Designing a nanobody against a Helicobacter HP0268 domain

How do you grip a surface that mixes charged side chains, hydrophobic ones and exposed backbone? Each calls for a different partner, and covering a polar group costs energy unless something replaces the water it loses. That is the problem on the strands and loops of this HP0268 domain-containing protein from Helicobacter. All structures and binding outcomes here are computed, and none is measured.

Target sequence: MELKIARADLHTKKKNEAKISLDEIKTRVQEHNEHAFYLDGTNTHKDMQKAKASLEKSGLRVQLNEVRYGLDDNTYIYELYVV

Starting nanobody: QVQLQESGGGLVMTGGSLRLSCAVSGRTFSLRSMAWFRQAPGKEREFVSGMLWHGPFTYSADSVKDRFTISRDKTKNTVYLQMNSLKPEDTAVYYCAAIRSGSNNDVISASFYDYWGQGTQVTVSS

Folding the sequences together gives this model.
Amino acid sequence: MELKIARADLHTKKKNEAKISLDEIKTRVQEHNEHAFYLDGTNTHKDMQKAKASLEKSGLRVQLNEVRYGLDDNTYIYELYVV
Amino acid sequence: QVQLQESGGGLVMTGGSLRLSCAVSGRTFSLRSMAWFRQAPGKEREFVSGMLWHGPFTYSADSVKDRFTISRDKTKNTVYLQMNSLKPEDTAVYYCAAIRSGSNNDVISASFYDYWGQGTQVTVSS
């Protein structure tokens, strides 16, 4: 499973084509001590829930959060936070 | 836990520039977002610009996005707000703020911020 990475400037409308696999997330957690990953809001909520479940099945403790930067817009990104 | 200390405020003419600094001390690995808010007399605190602590991701209020830039120096644990083309309506006390880890974030809402600096006054004269 690959997920779209959030764009660095959250105000730009240019789509980010960069992706990250769940295996790369696991590697970054285990080998590089990373614990926060930011995925684009255009990933479906269903895919984000599947990604969380898959990471948890591999033994990680994972929170799936929304980071909102607008009130009533669909202006948010996903956070996968490994606890 | 985390302490925030602003500096760099002052008096500046319309069209001028200032750079605010926010020195961050304590346990920074638990932070999620850093932001600048401002409060003019008689107004509610309003979001100015913010960034995610664990990445290069930034966002700014529409009223300032072409004039203000948030950045971070990772080696100094310092967050900056570069303010250019200043206007009298930018006059306010500017606050540095941070969200702790482990919760959903509405990063433009002051109520989600757990840590606050004491503020620095910015005054823009005509």

Numbering runs sequentially along each chain, with no antibody scheme. Every swap is in the nanobody, and each mutant is compared with the parent, meaning the best design so far.

1. Here is the call for aspartate 106 to proline, in CDR3: predicted binding is down. Asp106 lies against target Arg68, whereas the mutant has no reliable pose. Proline removes a negative charge and restricts the backbone between residues that hydrogen-bond to the target, and either could matter. The parent stays.

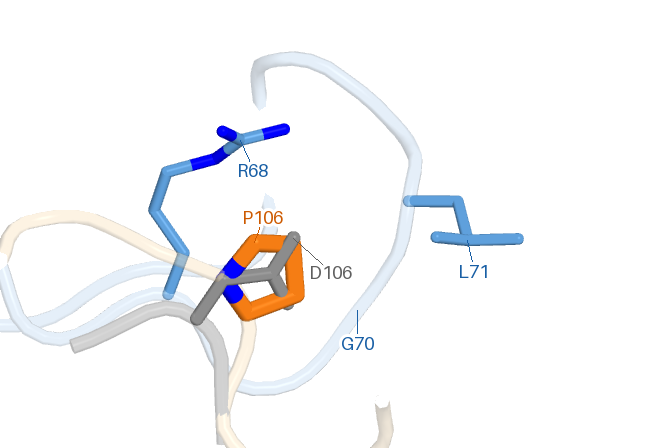
Aspartate 106 to proline near target Arg68, Gly70 and Leu71, with the old side chain gray, the new one orange and target residues blue. Throughout, dashed lines are the polar contacts of just the one model drawn; only those that persist from model to model count as bonds in the text.

2. If we introduce serine 101 to aspartate in CDR3, we see steady predicted binding. Ser101 touches target Tyr81, while aspartate makes no lasting contact. The serine's contribution seems small, and the swap is not kept.

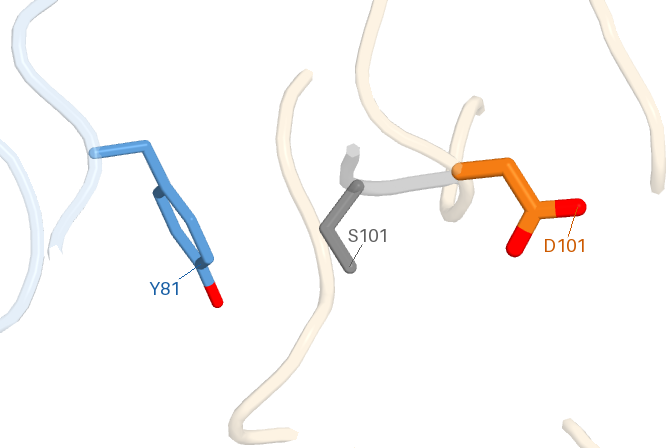
Serine 101 to aspartate beside target Tyr81.

3. Carrying threonine 58 to alanine in CDR2, the mutant is predicted to bind much like the parent. Backbone hydrogen bonds to target Ala8 and Leu10 disappear, as does the bond from framework Ser60 to target His11. The contacts don't explain why this costs so little. We keep threonine.

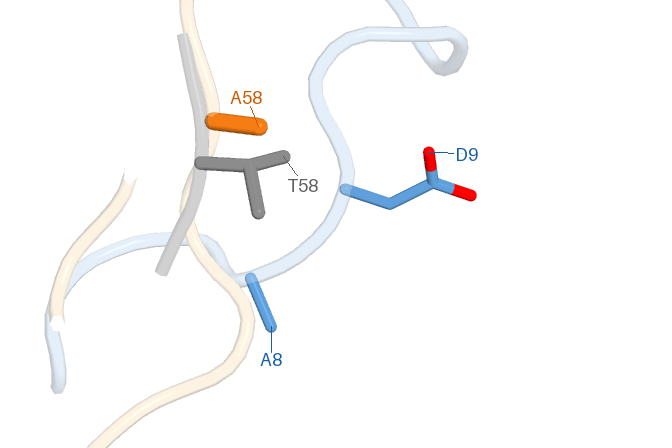
Threonine 58 to alanine near target Ala8 and Asp9.

4. After tyrosine 59 to histidine in CDR2 and asparagine 104 to threonine in CDR3, predicted affinity is lower. In the parent, Tyr59 rests on target Leu10 and Tyr69, and Asn104 hydrogen-bonds to the backbone of target Glu66. The mutant cannot be placed confidently, and neither swap can be singled out. Both are dropped.

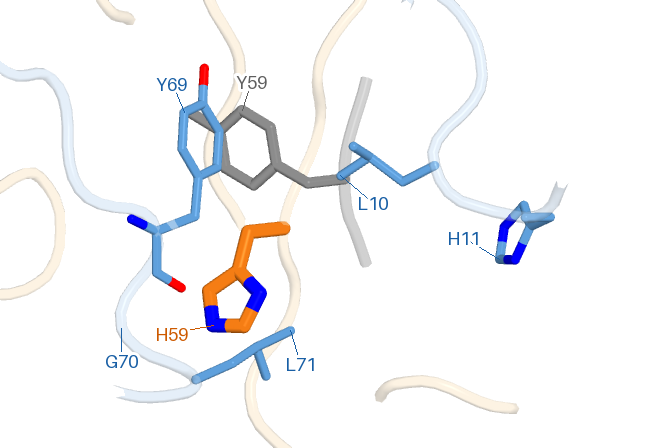
Tyrosine 59 to histidine among target Leu10, His11 and Tyr69.

5. Modelled binding under arginine 32 to tyrosine, in CDR1, is severely impaired. Arg32 forms a salt bridge with target Glu79 and leans on Tyr81. No dependable pose emerges with tyrosine, probably because a neutral ring cannot replace that charge pairing. Arginine stays.

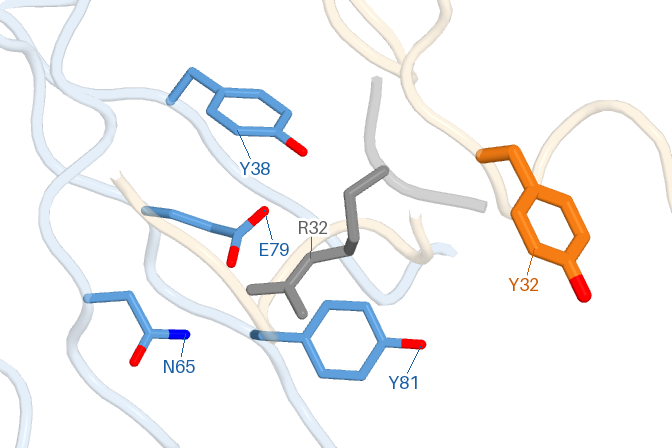
Arginine 32 to tyrosine, with the mutant laid onto the parent's pose, near target Glu79 and Tyr81.

6. The valine 107 to aspartate mutant, in CDR3, has lower predicted affinity than the parent. Val107 contacts target Tyr69 and pairs its backbone with Arg68. With aspartate the pose becomes uncertain, suggesting that a charge is a poor substitute for a hydrophobic group here. It is dropped.

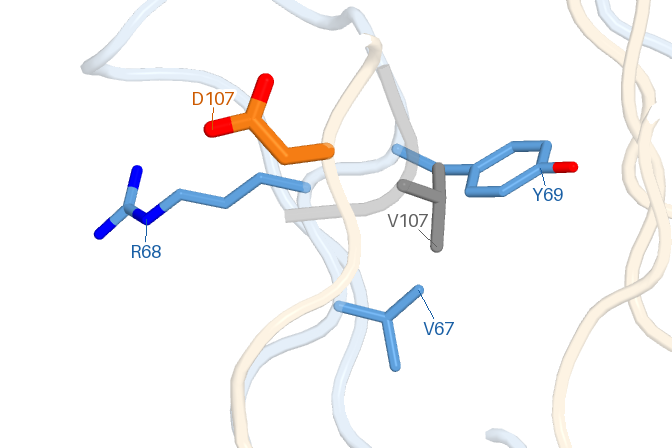
Valine 107 to aspartate beside target Val67, Arg68 and Tyr69.

7. The call for asparagine 104 to leucine is that predicted binding is flat. The hydrogen bond to target Glu66 gives way to contact with Val67 and a backbone bond to Arg68. Meanwhile, binder Asn105 and Asp106 lose their hold on Arg68. The trade looks even, and the parent stays.

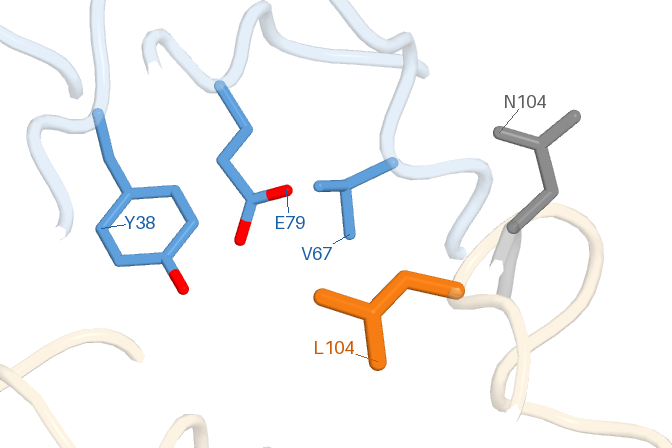
Asparagine 104 to leucine, with the old binder laid onto the new pose, near target Tyr38, Val67 and Glu79.

8. If we introduce phenylalanine 29 to tyrosine in CDR1 with threonine 58 to aspartate, predicted binding holds steady. Tyr29 keeps the backbone bond to target His35 and adds hydrogen bonding and packing there. Asp58 only grazes target Ala8 and Leu10, and binder Ser60 lets go of His11. These changes may cancel, or may simply matter little. Neither swap is kept.

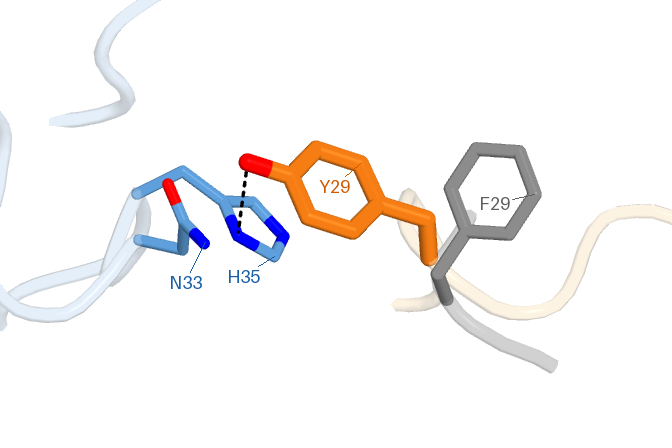
Phenylalanine 29 to tyrosine near target Asn33 and His35.

9. Carrying valine 107 to leucine, the mutant is predicted to be a much stronger binder. The backbone bond to target Arg68 survives, while side-chain contact shifts from Tyr69 to Val67 and Arg68. Binder Asn104 and Asp106 lose contacts, but Asn105 gains packing against target Glu66, and Phe57 reaches Ile5. Leucine's longer hydrophobic reach plausibly fits this strand better. This becomes the parent.

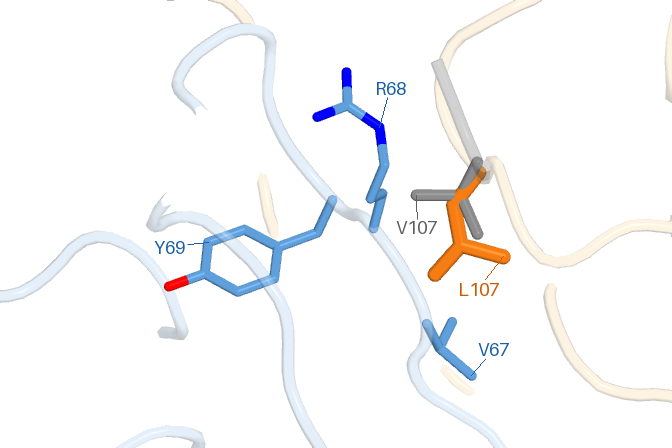
Valine 107 to leucine beside target Val67, Arg68 and Tyr69.

10. After serine 30 to isoleucine and arginine 32 to phenylalanine, both in CDR1, predicted affinity is far lower. Ser30 only brushes target Tyr81, whereas Arg32 touches Val67 and pairs with Glu79. The mutant has no convincing pose. Given the tyrosine result at position 32, the lost salt bridge is the likely cause, though isoleucine may contribute. Both are dropped.

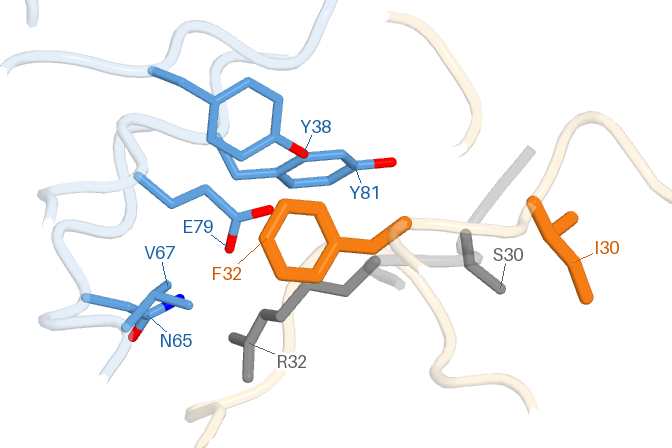
Serine 30 to isoleucine and arginine 32 to phenylalanine near target Val67, Glu79 and Tyr81.

11. Computed binding under phenylalanine 57 to glycine, in CDR2, is improved. The ring lies across target Ile5, Ala6, Arg7, Leu10 and Tyr38, whereas glycine hardly meets the surface. Binder Leu52 gains target Ile77, and binder His54 leaves Ala36. Removing bulk may let the loop settle, though the contacts alone don't explain the gain. Gly57 joins the parent.

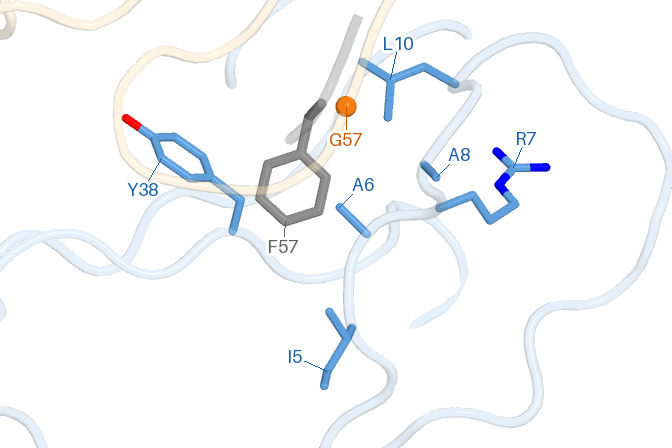
Phenylalanine 57 to glycine near target Ile5, Ala6, Arg7, Leu10 and Tyr38.

12. The mutant with phenylalanine 29 to valine and tyrosine 59 to leucine has far lower predicted affinity. Val29 loses the backbone bond and packing at target His35. Leu59 still reaches target Leu10 and Tyr69 and adds His11, but contacts shift elsewhere, with binder Leu52 leaving Ile77 and Ser101 leaving Tyr81. Losing either aromatic ring could be responsible. The parent stays.

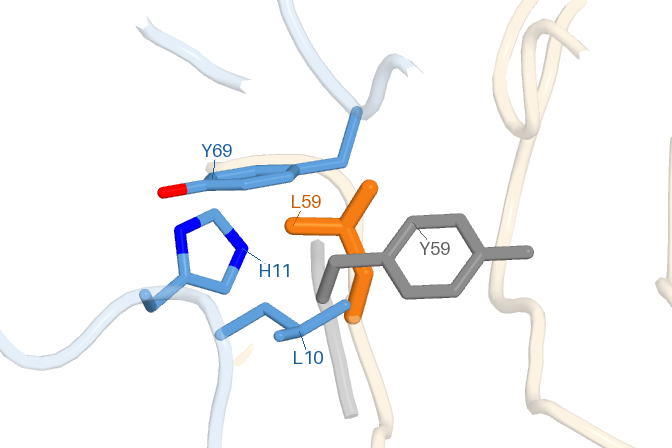
Tyrosine 59 to leucine among target Leu10, His11 and Tyr69.

13. The call for aspartate 106 to asparagine is that predicted binding is down. Asparagine actually sits closer against target Arg68, which Asp106 only skims in this parent, but binder Arg32, Leu52 and Ser101 lose contacts. Like proline, it removes a negative charge near that arginine, so longer-range attraction may matter. Aspartate stays.

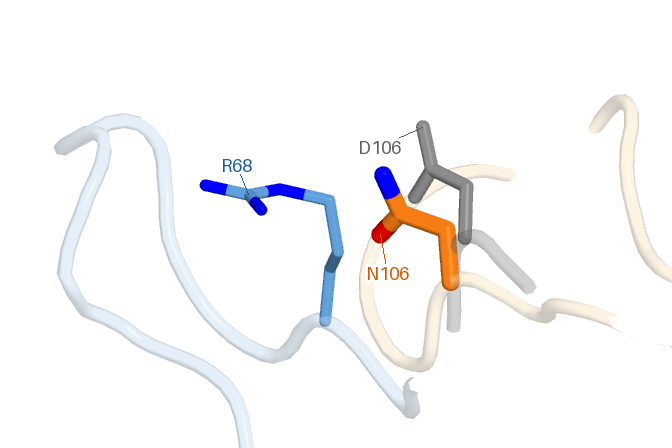
Aspartate 106 to asparagine beside target Arg68.

14. If we introduce tyrosine 59 to arginine, we see much looser predicted binding. Arginine hydrogen-bonds to target His11 but abandons Leu10 and Tyr69, and binder Ser60 loses its own bond to His11. Together with the histidine and leucine mutants, this suggests the patch favors a large, neutral aromatic ring. Tyrosine stays.

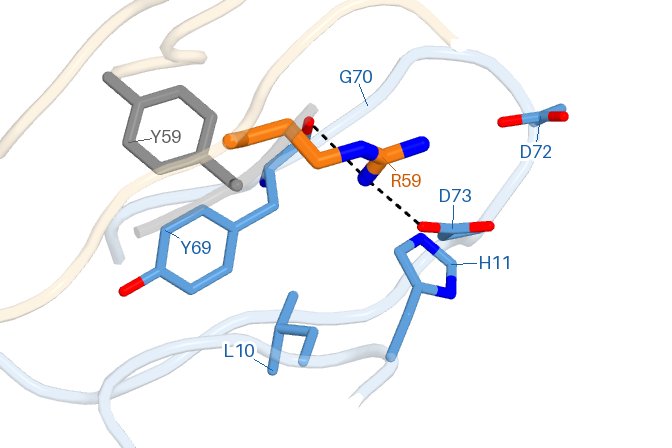
Tyrosine 59 to arginine near target Leu10, His11 and Tyr69.

15. Carrying glycine 55 to alanine in CDR2 and serine 101 to leucine, the mutant is predicted to be a stronger binder. Alanine rests on target Tyr38, which glycine scarcely reaches, and leucine adds Ala36 to the existing Tyr81 contact. Binder Pro56 and Asn105 also pick up target Ala8 and Asn65, respectively. Both swaps plausibly fill space with hydrophobic carbon, but the credit cannot be divided. Both enter the parent.

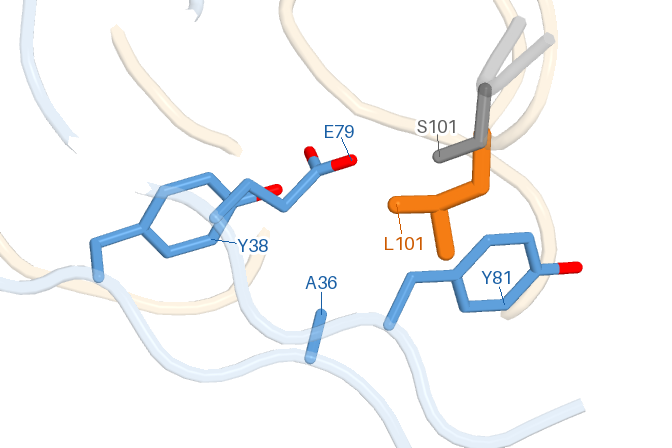
Serine 101 to leucine near target Ala36, Tyr38, Glu79 and Tyr81.

16. After leucine 52 to phenylalanine in CDR2 and leucine 101 to phenylalanine, predicted affinity is lower. Phe52 extends from target Tyr38 and Ile77 to Leu10 and Val67, and Phe101 extends from Ala36 and Tyr81 to His35 and Glu79. Binder Arg32 loses Val67, so one or both rings may crowd its surroundings. Neither is kept.

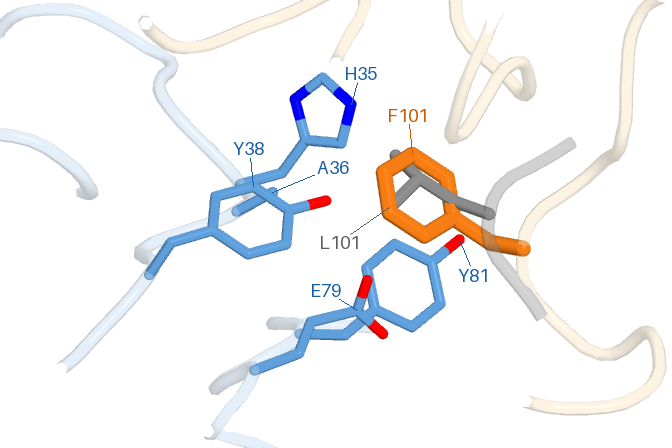
Leucine 101 to phenylalanine near target His35, Ala36, Glu79 and Tyr81.

The best design is mutant 15, which carries Ala55, Gly57, Leu101 and Leu107. Its modelled interface is confident, and it is predicted to bind far better than the starting nanobody.

Final sequence: QVQLQESGGGLVMTGGSLRLSCAVSGRTFSLRSMAWFRQAPGKEREFVSGMLWHAPGTYSADSVKDRFTISRDKTKNTVYLQMNSLKPEDTAVYYCAAIRLGSNNDLISASFYDYWGQGTQVTVSS

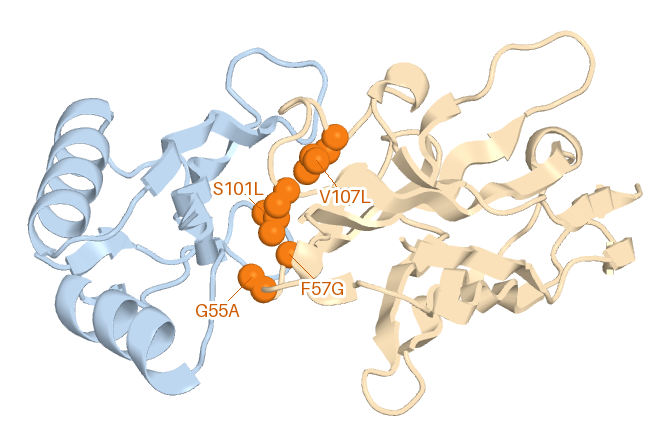
The whole final complex, with the target pale blue, the binder pale orange and side chains that differ from the start as orange spheres.

So what does this target want? The predictions favor arginine at binder position 32 to pair with target Glu79, and tyrosine at 59 against target Leu10 and Tyr69. In CDR3, they favor backbone pairing with target Arg68, leucine at 107 against Val67 and Arg68, and a negative charge at 106. Binder Ile108 covers target Tyr69 through Leu71, though it is never varied.

Elsewhere they favor modest side chains: glycine at 57, alanine at 55 together with leucine at 101, and the original leucine at 52. Position 58 tolerates the swaps tried, and 104 accepts leucine. They argue against aromatics at 32, arginine at 59, aspartate at 107 and the pair of phenylalanines at 52 and 101. Touching more of this surface does not by itself improve predicted binding.